Mutational analysis of a nanobody against an EfeO-type cupredoxin-like domain

A loop phenylalanine, set beside a cluster of acidic side chains, marks the site studied here on the EfeO-type cupredoxin-like domain-containing protein from Hydrogenophaga. The binder is a 116-residue nanobody. All structures and outcomes below are computed predictions, unverified by measurement.

Target sequence: MGSALGLAQADGMPTYRLTAREGRFEPAELVVPKGLKFRLEITNAGPDPVEFESLELRKEKVLAPGVTSSLVFRPLDAGRYRFFDDFHQTTGQGAIVAR

Starting binder: QVQLQESGGGLVQAGGSLRLSCVASGRISDSDYMVWFRQAPGKERKFVAAIRGGRIFYAESVKGRFTISRDNAKNTVHLQMNSLKPEDTAVYYCHSKEKGKLEGYWGKGTQVTVSS

Numbering is sequential along each chain and follows no antibody scheme. In the starting design, binder Phe37, Phe47 and Ala50 surround that loop residue, target Phe87. Binder Phe57 lies against target Pro49 and Val62, while binder Arg52, His95 and Lys97 meet the acidic cluster. All mutations are in the binder, and each mutant is built on the running best, initially the starting design.

The mutant with glycine 54 to glutamate and leucine 102 to phenylalanine is predicted to keep the binding strength of the running best, which stays in place. Position 54, in CDR2, makes no stable contact with either side chain. In CDR3, Phe102 rests on target Leu55 and Phe84 just as leucine does, so the larger ring appears to add little.

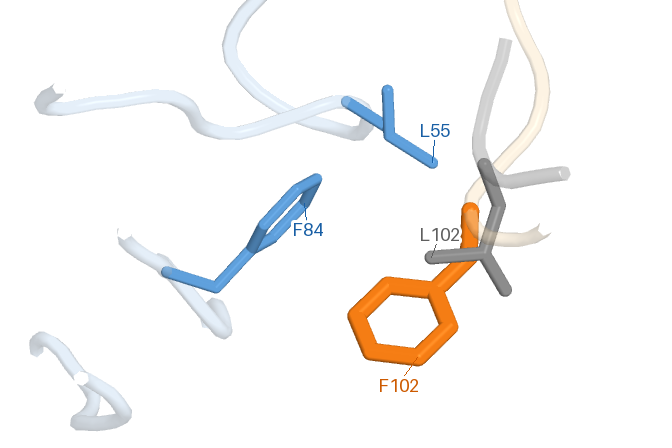
Leucine 102 to phenylalanine beside target Leu55 and Phe84, with the old side chain gray, the new one orange and target residues blue. The close-ups each come from a single predicted structure, whose polar contacts are dashed; the description keeps to bonds found in a majority of the models.

With arginine 52 to tyrosine and lysine 97 to valine, predicted affinity decreases sharply. In the running best, Arg52 of CDR2 forms a salt bridge with target Glu60, and Lys97 of CDR3 pairs with target Glu53 and Asp86. The mutant cannot be placed reliably on the target, plausibly because both positive charges facing the acids are gone.

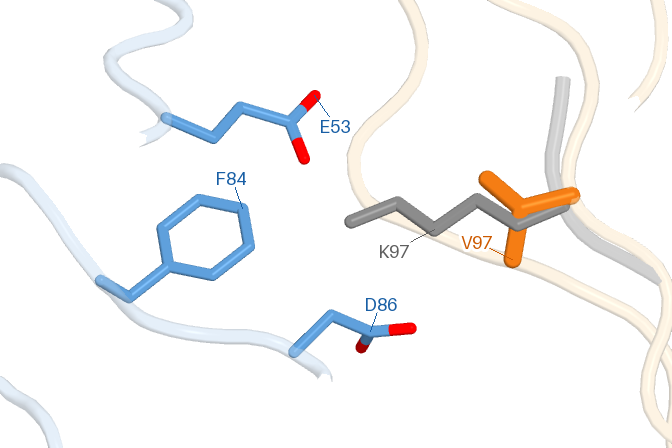
Lysine 97 to valine, overlaid on the earlier pose, with target Glu53, Phe84 and Asp86.

For phenylalanine 57 to tyrosine, lysine 99 to arginine and glycine 104 to lysine, the prediction is improved binding, and this mutant becomes the running best. Tyr57 keeps the packing on target Pro49 and Val62, and Arg99 has no lasting partner where lysine grazed target Glu60. Lys104, at a previously unengaged CDR3 position, adds a salt bridge to target Asp86. That bridge is the likeliest contributor, although its effect is not isolated.

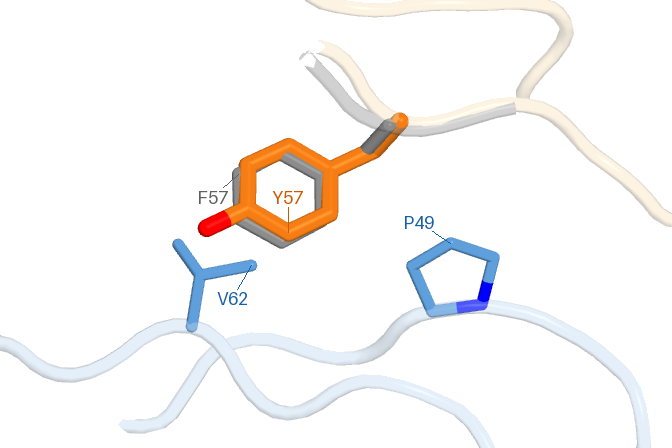
Phenylalanine 57 to tyrosine beside target Pro49 and Val62.

If tyrosine 33 to histidine, glycine 100 to valine and lysine 101 to valine are applied, binding is expected to stay flat. Position 33, in CDR1, gives up its contact with target Phe87, and neither CDR3 valine engages the target. Binder Arg52 gains salt bridges to target Glu51 and Asp86, which may offset the loss. The mutations are not kept.

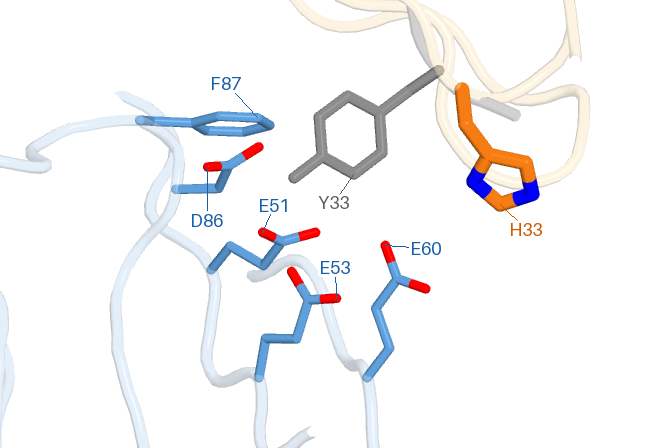
Tyrosine 33 to histidine among target Glu51, Glu53, Glu60, Asp86 and Phe87.

The mutant with tyrosine 57 to arginine and tyrosine 58 to tryptophan has far lower predicted affinity than the running best. Arg57 still lies on target Pro49 and Val62, and its CDR2 neighbour at position 58 remains peripheral, so the contacts do not explain the drop. A flexible, charged side chain may suit this nonpolar patch less well than a ring.

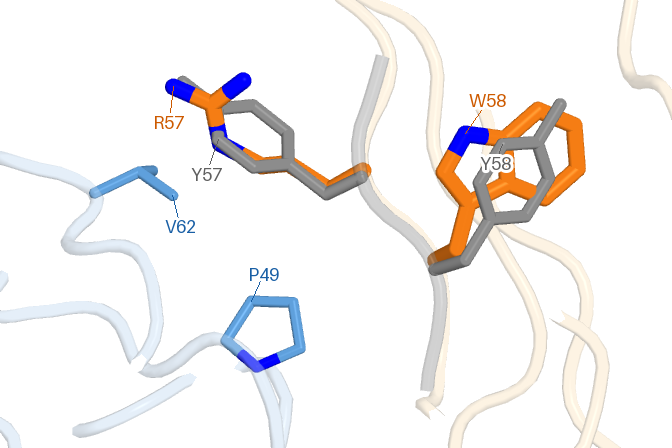
Tyrosine 57 to arginine and tyrosine 58 to tryptophan near target Pro49 and Val62.

Alanine 50 to glycine, histidine 95 to lysine and lysine 101 to tyrosine are predicted to leave the nanobody much less able to bind. No dependable arrangement of the complex emerges. The mutations remove the Ala50 methyl group that meets target Phe87 and the His95 ring, at the base of CDR3, that hydrogen-bonds to target Asp86 and Gln89. Either loss could matter, whereas Lys101 has only a marginal contact to lose.

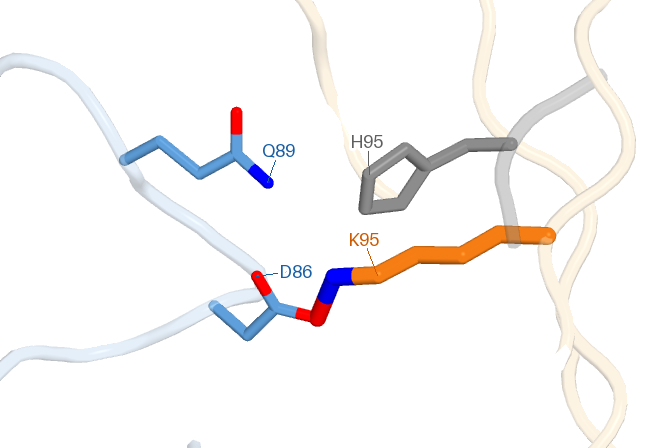
Histidine 95 to lysine beside target Asp86 and Gln89.

The modelled interaction of the mutant with arginine 52 to glycine and lysine 97 to methionine loses strength against the running best. Salt bridges to target Glu60 and Glu53 disappear, as do hydrogen bonds from the binder framework to target Thr90 and Asp48. Met97 settles against target Asp86 and Phe87, but this packing apparently cannot make up for the lost polar contacts.

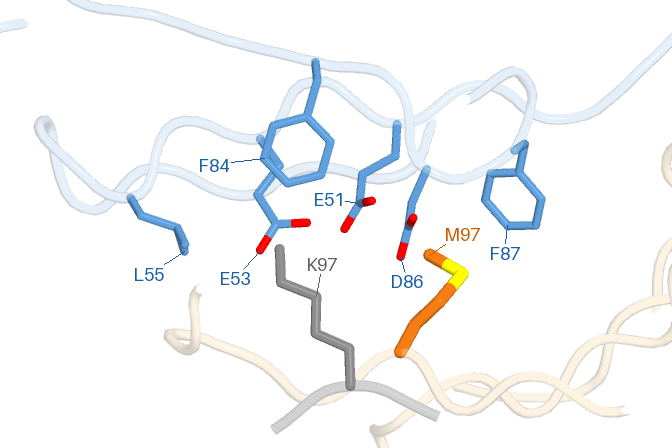
Lysine 97 to methionine among target Glu53, Phe84, Asp86 and Phe87.

With tyrosine 33 to arginine and arginine 52 to aspartate, affinity is expected to stay put, and the running best is retained. Asp52 loses the salt bridge to target Glu60, but Arg33 pairs with target Glu51, Glu53, Glu60 and Asp86 while preserving contact with target Phe87. This suggests that the acidic cluster can take its positive partner from either CDR1 or CDR2.

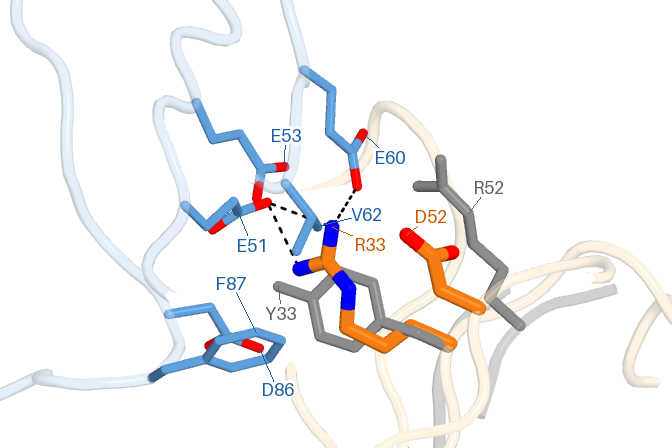
Tyrosine 33 to arginine and arginine 52 to aspartate with target Glu51, Glu53, Glu60, Val62, Asp86 and Phe87.

For tyrosine 58 to aspartate and alanine 59 to proline, the prediction is greatly weakened binding. Both positions only skim the target loop bearing Asp48 and Pro49, before and after, while binder His95 loses its hydrogen bond to target Asp86. The local contacts offer little explanation. An added acid near target Asp48, or a backbone constrained by proline, may be unfavorable.

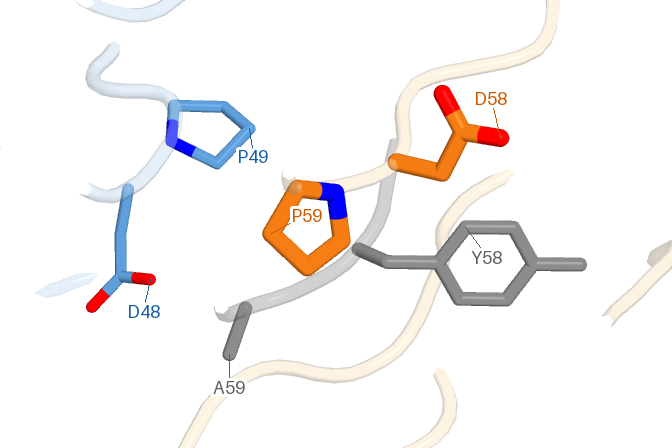
Tyrosine 58 to aspartate and alanine 59 to proline near target Asp48 and Pro49.

If tyrosine 57 to threonine and lysine 97 to leucine are applied, computed binding goes down steeply, and the binder's placement becomes uncertain. The mutant lacks both the ring that covers target Pro49 and Val62 and the charge that pairs with target Glu53. Separate parts of the interface are probably weakened at once.

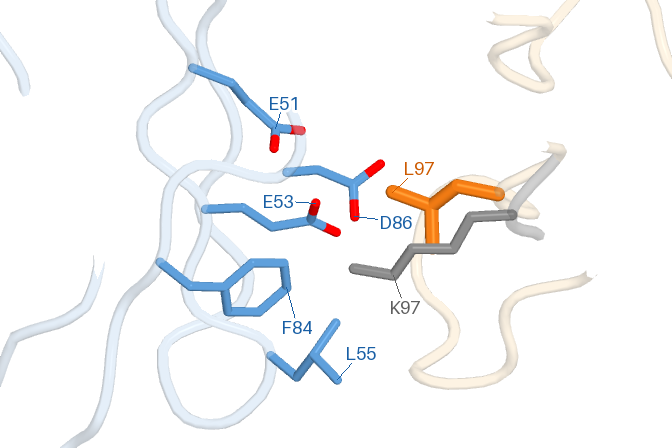
Lysine 97 to leucine, overlaid on the earlier pose, with target Glu53, Phe84 and Asp86.

The mutant with alanine 59 to phenylalanine and leucine 102 to proline has lower predicted affinity than the running best. Phe59 gains contact with target Asp48, but Pro102 scarcely reaches target Leu55, and binder Phe37 comes away from target Phe87. Giving up nonpolar packing for a ring against an acid appears to be a poor exchange.

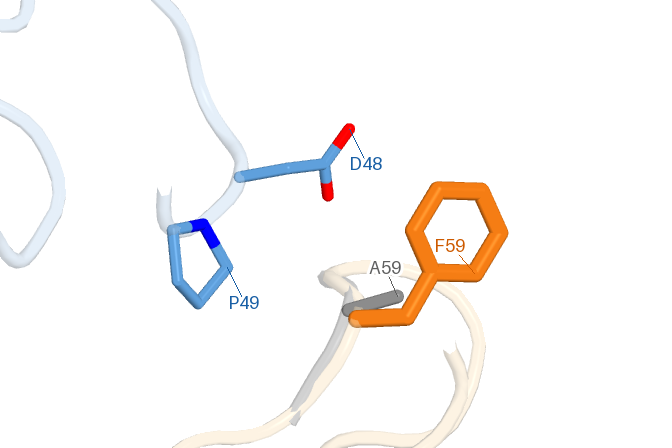
Alanine 59 to phenylalanine beside target Asp48 and Pro49.

Tyrosine 33 to phenylalanine and arginine 52 to serine are expected to leave the nanobody far less able to bind. The ring at position 33 moves from target Phe87 to target Glu60 and Val62, and Ser52 finds no partner. Unlike the Arg33 mutant, this one supplies no replacement for the salt bridge to target Glu60, which may account for the difference.

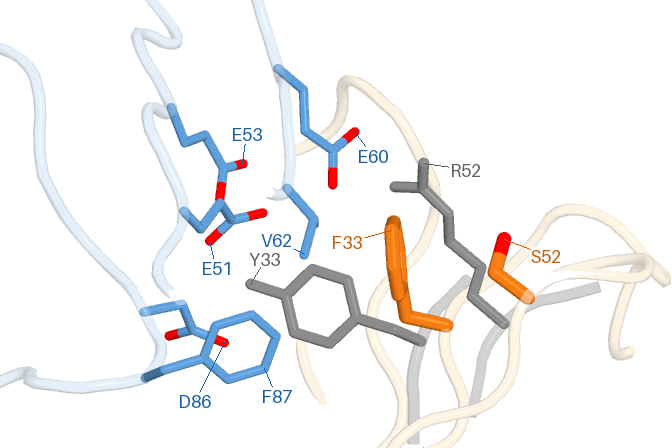
Tyrosine 33 to phenylalanine and arginine 52 to serine with target Glu60, Val62, Asp86 and Phe87.

The modelled interaction of the mutant with arginine 52 to serine, tyrosine 57 to histidine and leucine 102 to arginine keeps the strength of the running best, without displacing it. Ser52 again loses target Glu60, but here binder Lys97 picks up that acid, possibly compensating. His57 maintains a ring on target Pro49 and Val62. Arg102 still lies along target Leu55, though close to the like charge of target Arg82.

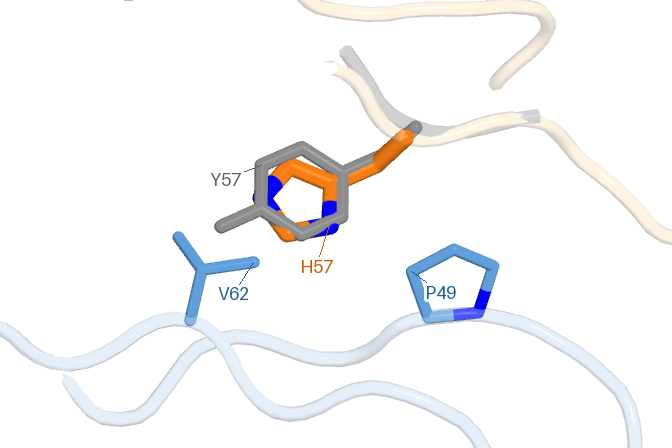
Tyrosine 57 to histidine beside target Pro49 and Val62.

With glycine 100 to leucine and lysine 101 to serine, predicted affinity increases, and both mutations are carried forward. Where glycine hardly meets the target, Leu100 makes a backbone hydrogen bond to target Glu53 and lies across target Arg58, Lys59 and Glu60. Such charged residues have nonpolar stems that a leucine can cover. Binder Arg99 also comes to rest on target Glu60. Position 101 remains marginal, so the contacts point toward Leu100 without proving it responsible.

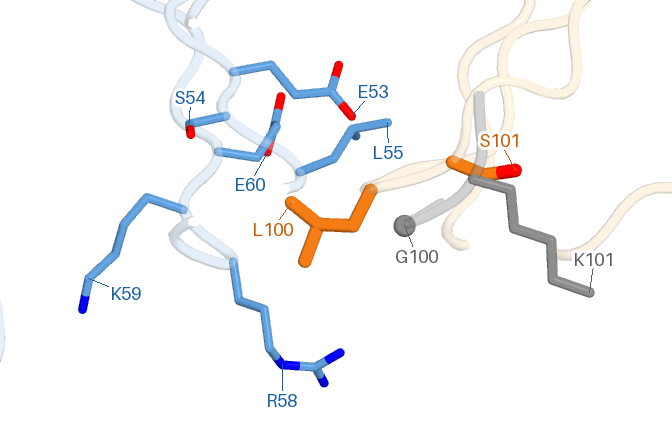
Glycine 100 to leucine and lysine 101 to serine with target Glu53, Leu55, Arg58, Lys59 and Glu60.

For tyrosine 57 to phenylalanine and serine 101 to lysine, the prediction is improved binding, making this the running best. Both mutations restore starting residues. Phe57 covers the same target Pro49 and Val62, and Lys101 only brushes target Glu53 and Leu55, so the contacts leave the gain unexplained. Evidently neither Tyr57 nor Ser101 is needed to hold the earlier gains.

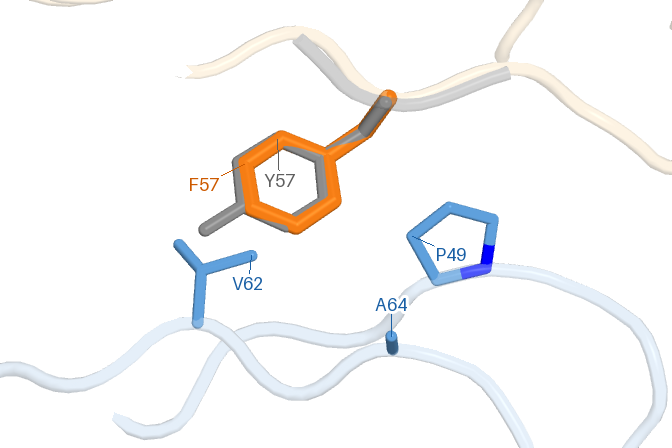
Tyrosine 57 to phenylalanine beside target Pro49, Val62 and Ala64.

If lysine 97 to phenylalanine and leucine 102 to phenylalanine are applied, binding is expected to go down. Phe97 sets an uncharged ring against target Glu53 and Glu60 where lysine formed a salt bridge with the former. Phe102 extends from target Leu55 onto Arg58, Lys59 and Glu60, while binder Arg52 and Leu100 both lose target Glu60. The wider packing seems not to repay the lost charge pairing.

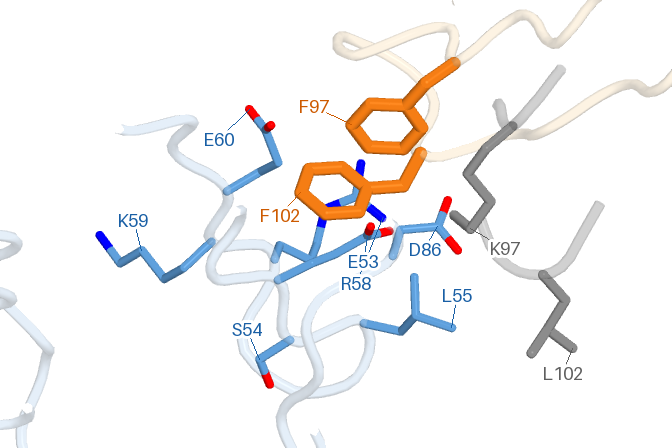
Lysine 97 to phenylalanine and leucine 102 to phenylalanine with target Glu53, Leu55, Arg58, Lys59, Glu60 and Asp86.

The mutant with phenylalanine 57 to aspartate, histidine 95 to arginine and leucine 100 to aspartate has far lower predicted affinity than the running best. Its position on the target is unresolved. Acids replace two nonpolar packing residues near an already acidic surface, and the histidine that hydrogen-bonds to target Asp86 is gone. Any of these changes could contribute.

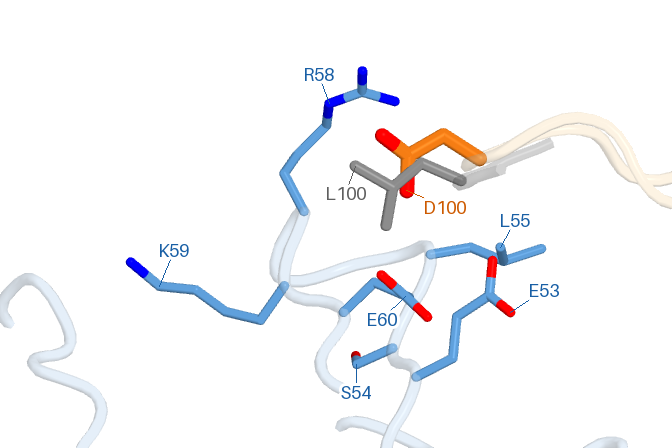
Leucine 100 to aspartate, overlaid on the earlier pose, with target Glu53, Arg58, Lys59 and Glu60.

The best design overall is the mutant that restores Phe57 and Lys101. It differs from the start only in CDR3, by lysine 99 to arginine, glycine 100 to leucine and glycine 104 to lysine. Its interface is modelled with confidence, and it is predicted to bind far better than the starting design.

Final binder: QVQLQESGGGLVQAGGSLRLSCVASGRISDSDYMVWFRQAPGKERKFVAAIRGGRIFYAESVKGRFTISRDNAKNTVHLQMNSLKPEDTAVYYCHSKERLKLEKYWGKGTQVTVSS

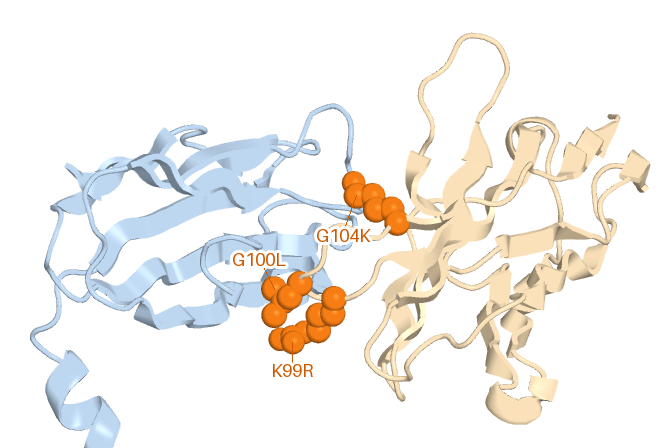
The whole final complex, with the target pale blue, the binder pale orange and side chains that differ from the start as orange spheres.

The predictions favor a binder that meets this target's acids with positive charge. Binder Lys97 pairs with target Glu53, binder Arg52 and Arg99 with target Glu60, and binder Lys104 with target Asp86, which also hydrogen-bonds to binder His95. Every mutant lacking Lys97 or His95 fares worse, although neither is ever changed alone. Arg52 appears replaceable when another positive side chain takes over target Glu60.

Around these charges, the predictions favor nonpolar packing: binder Tyr33, Phe37, Phe47 and Ala50 on target Phe87, an aromatic ring at binder position 57 over target Pro49 and Val62, leucine at binder position 100 across target Arg58 to Glu60, and a side chain at binder position 102 long enough to reach target Leu55. With the caution that all mutations come in combinations, they argue against trading salt bridges for hydrophobic bulk, placing acids at binder positions 57, 58 or 100, and introducing proline at binder positions 59 or 102.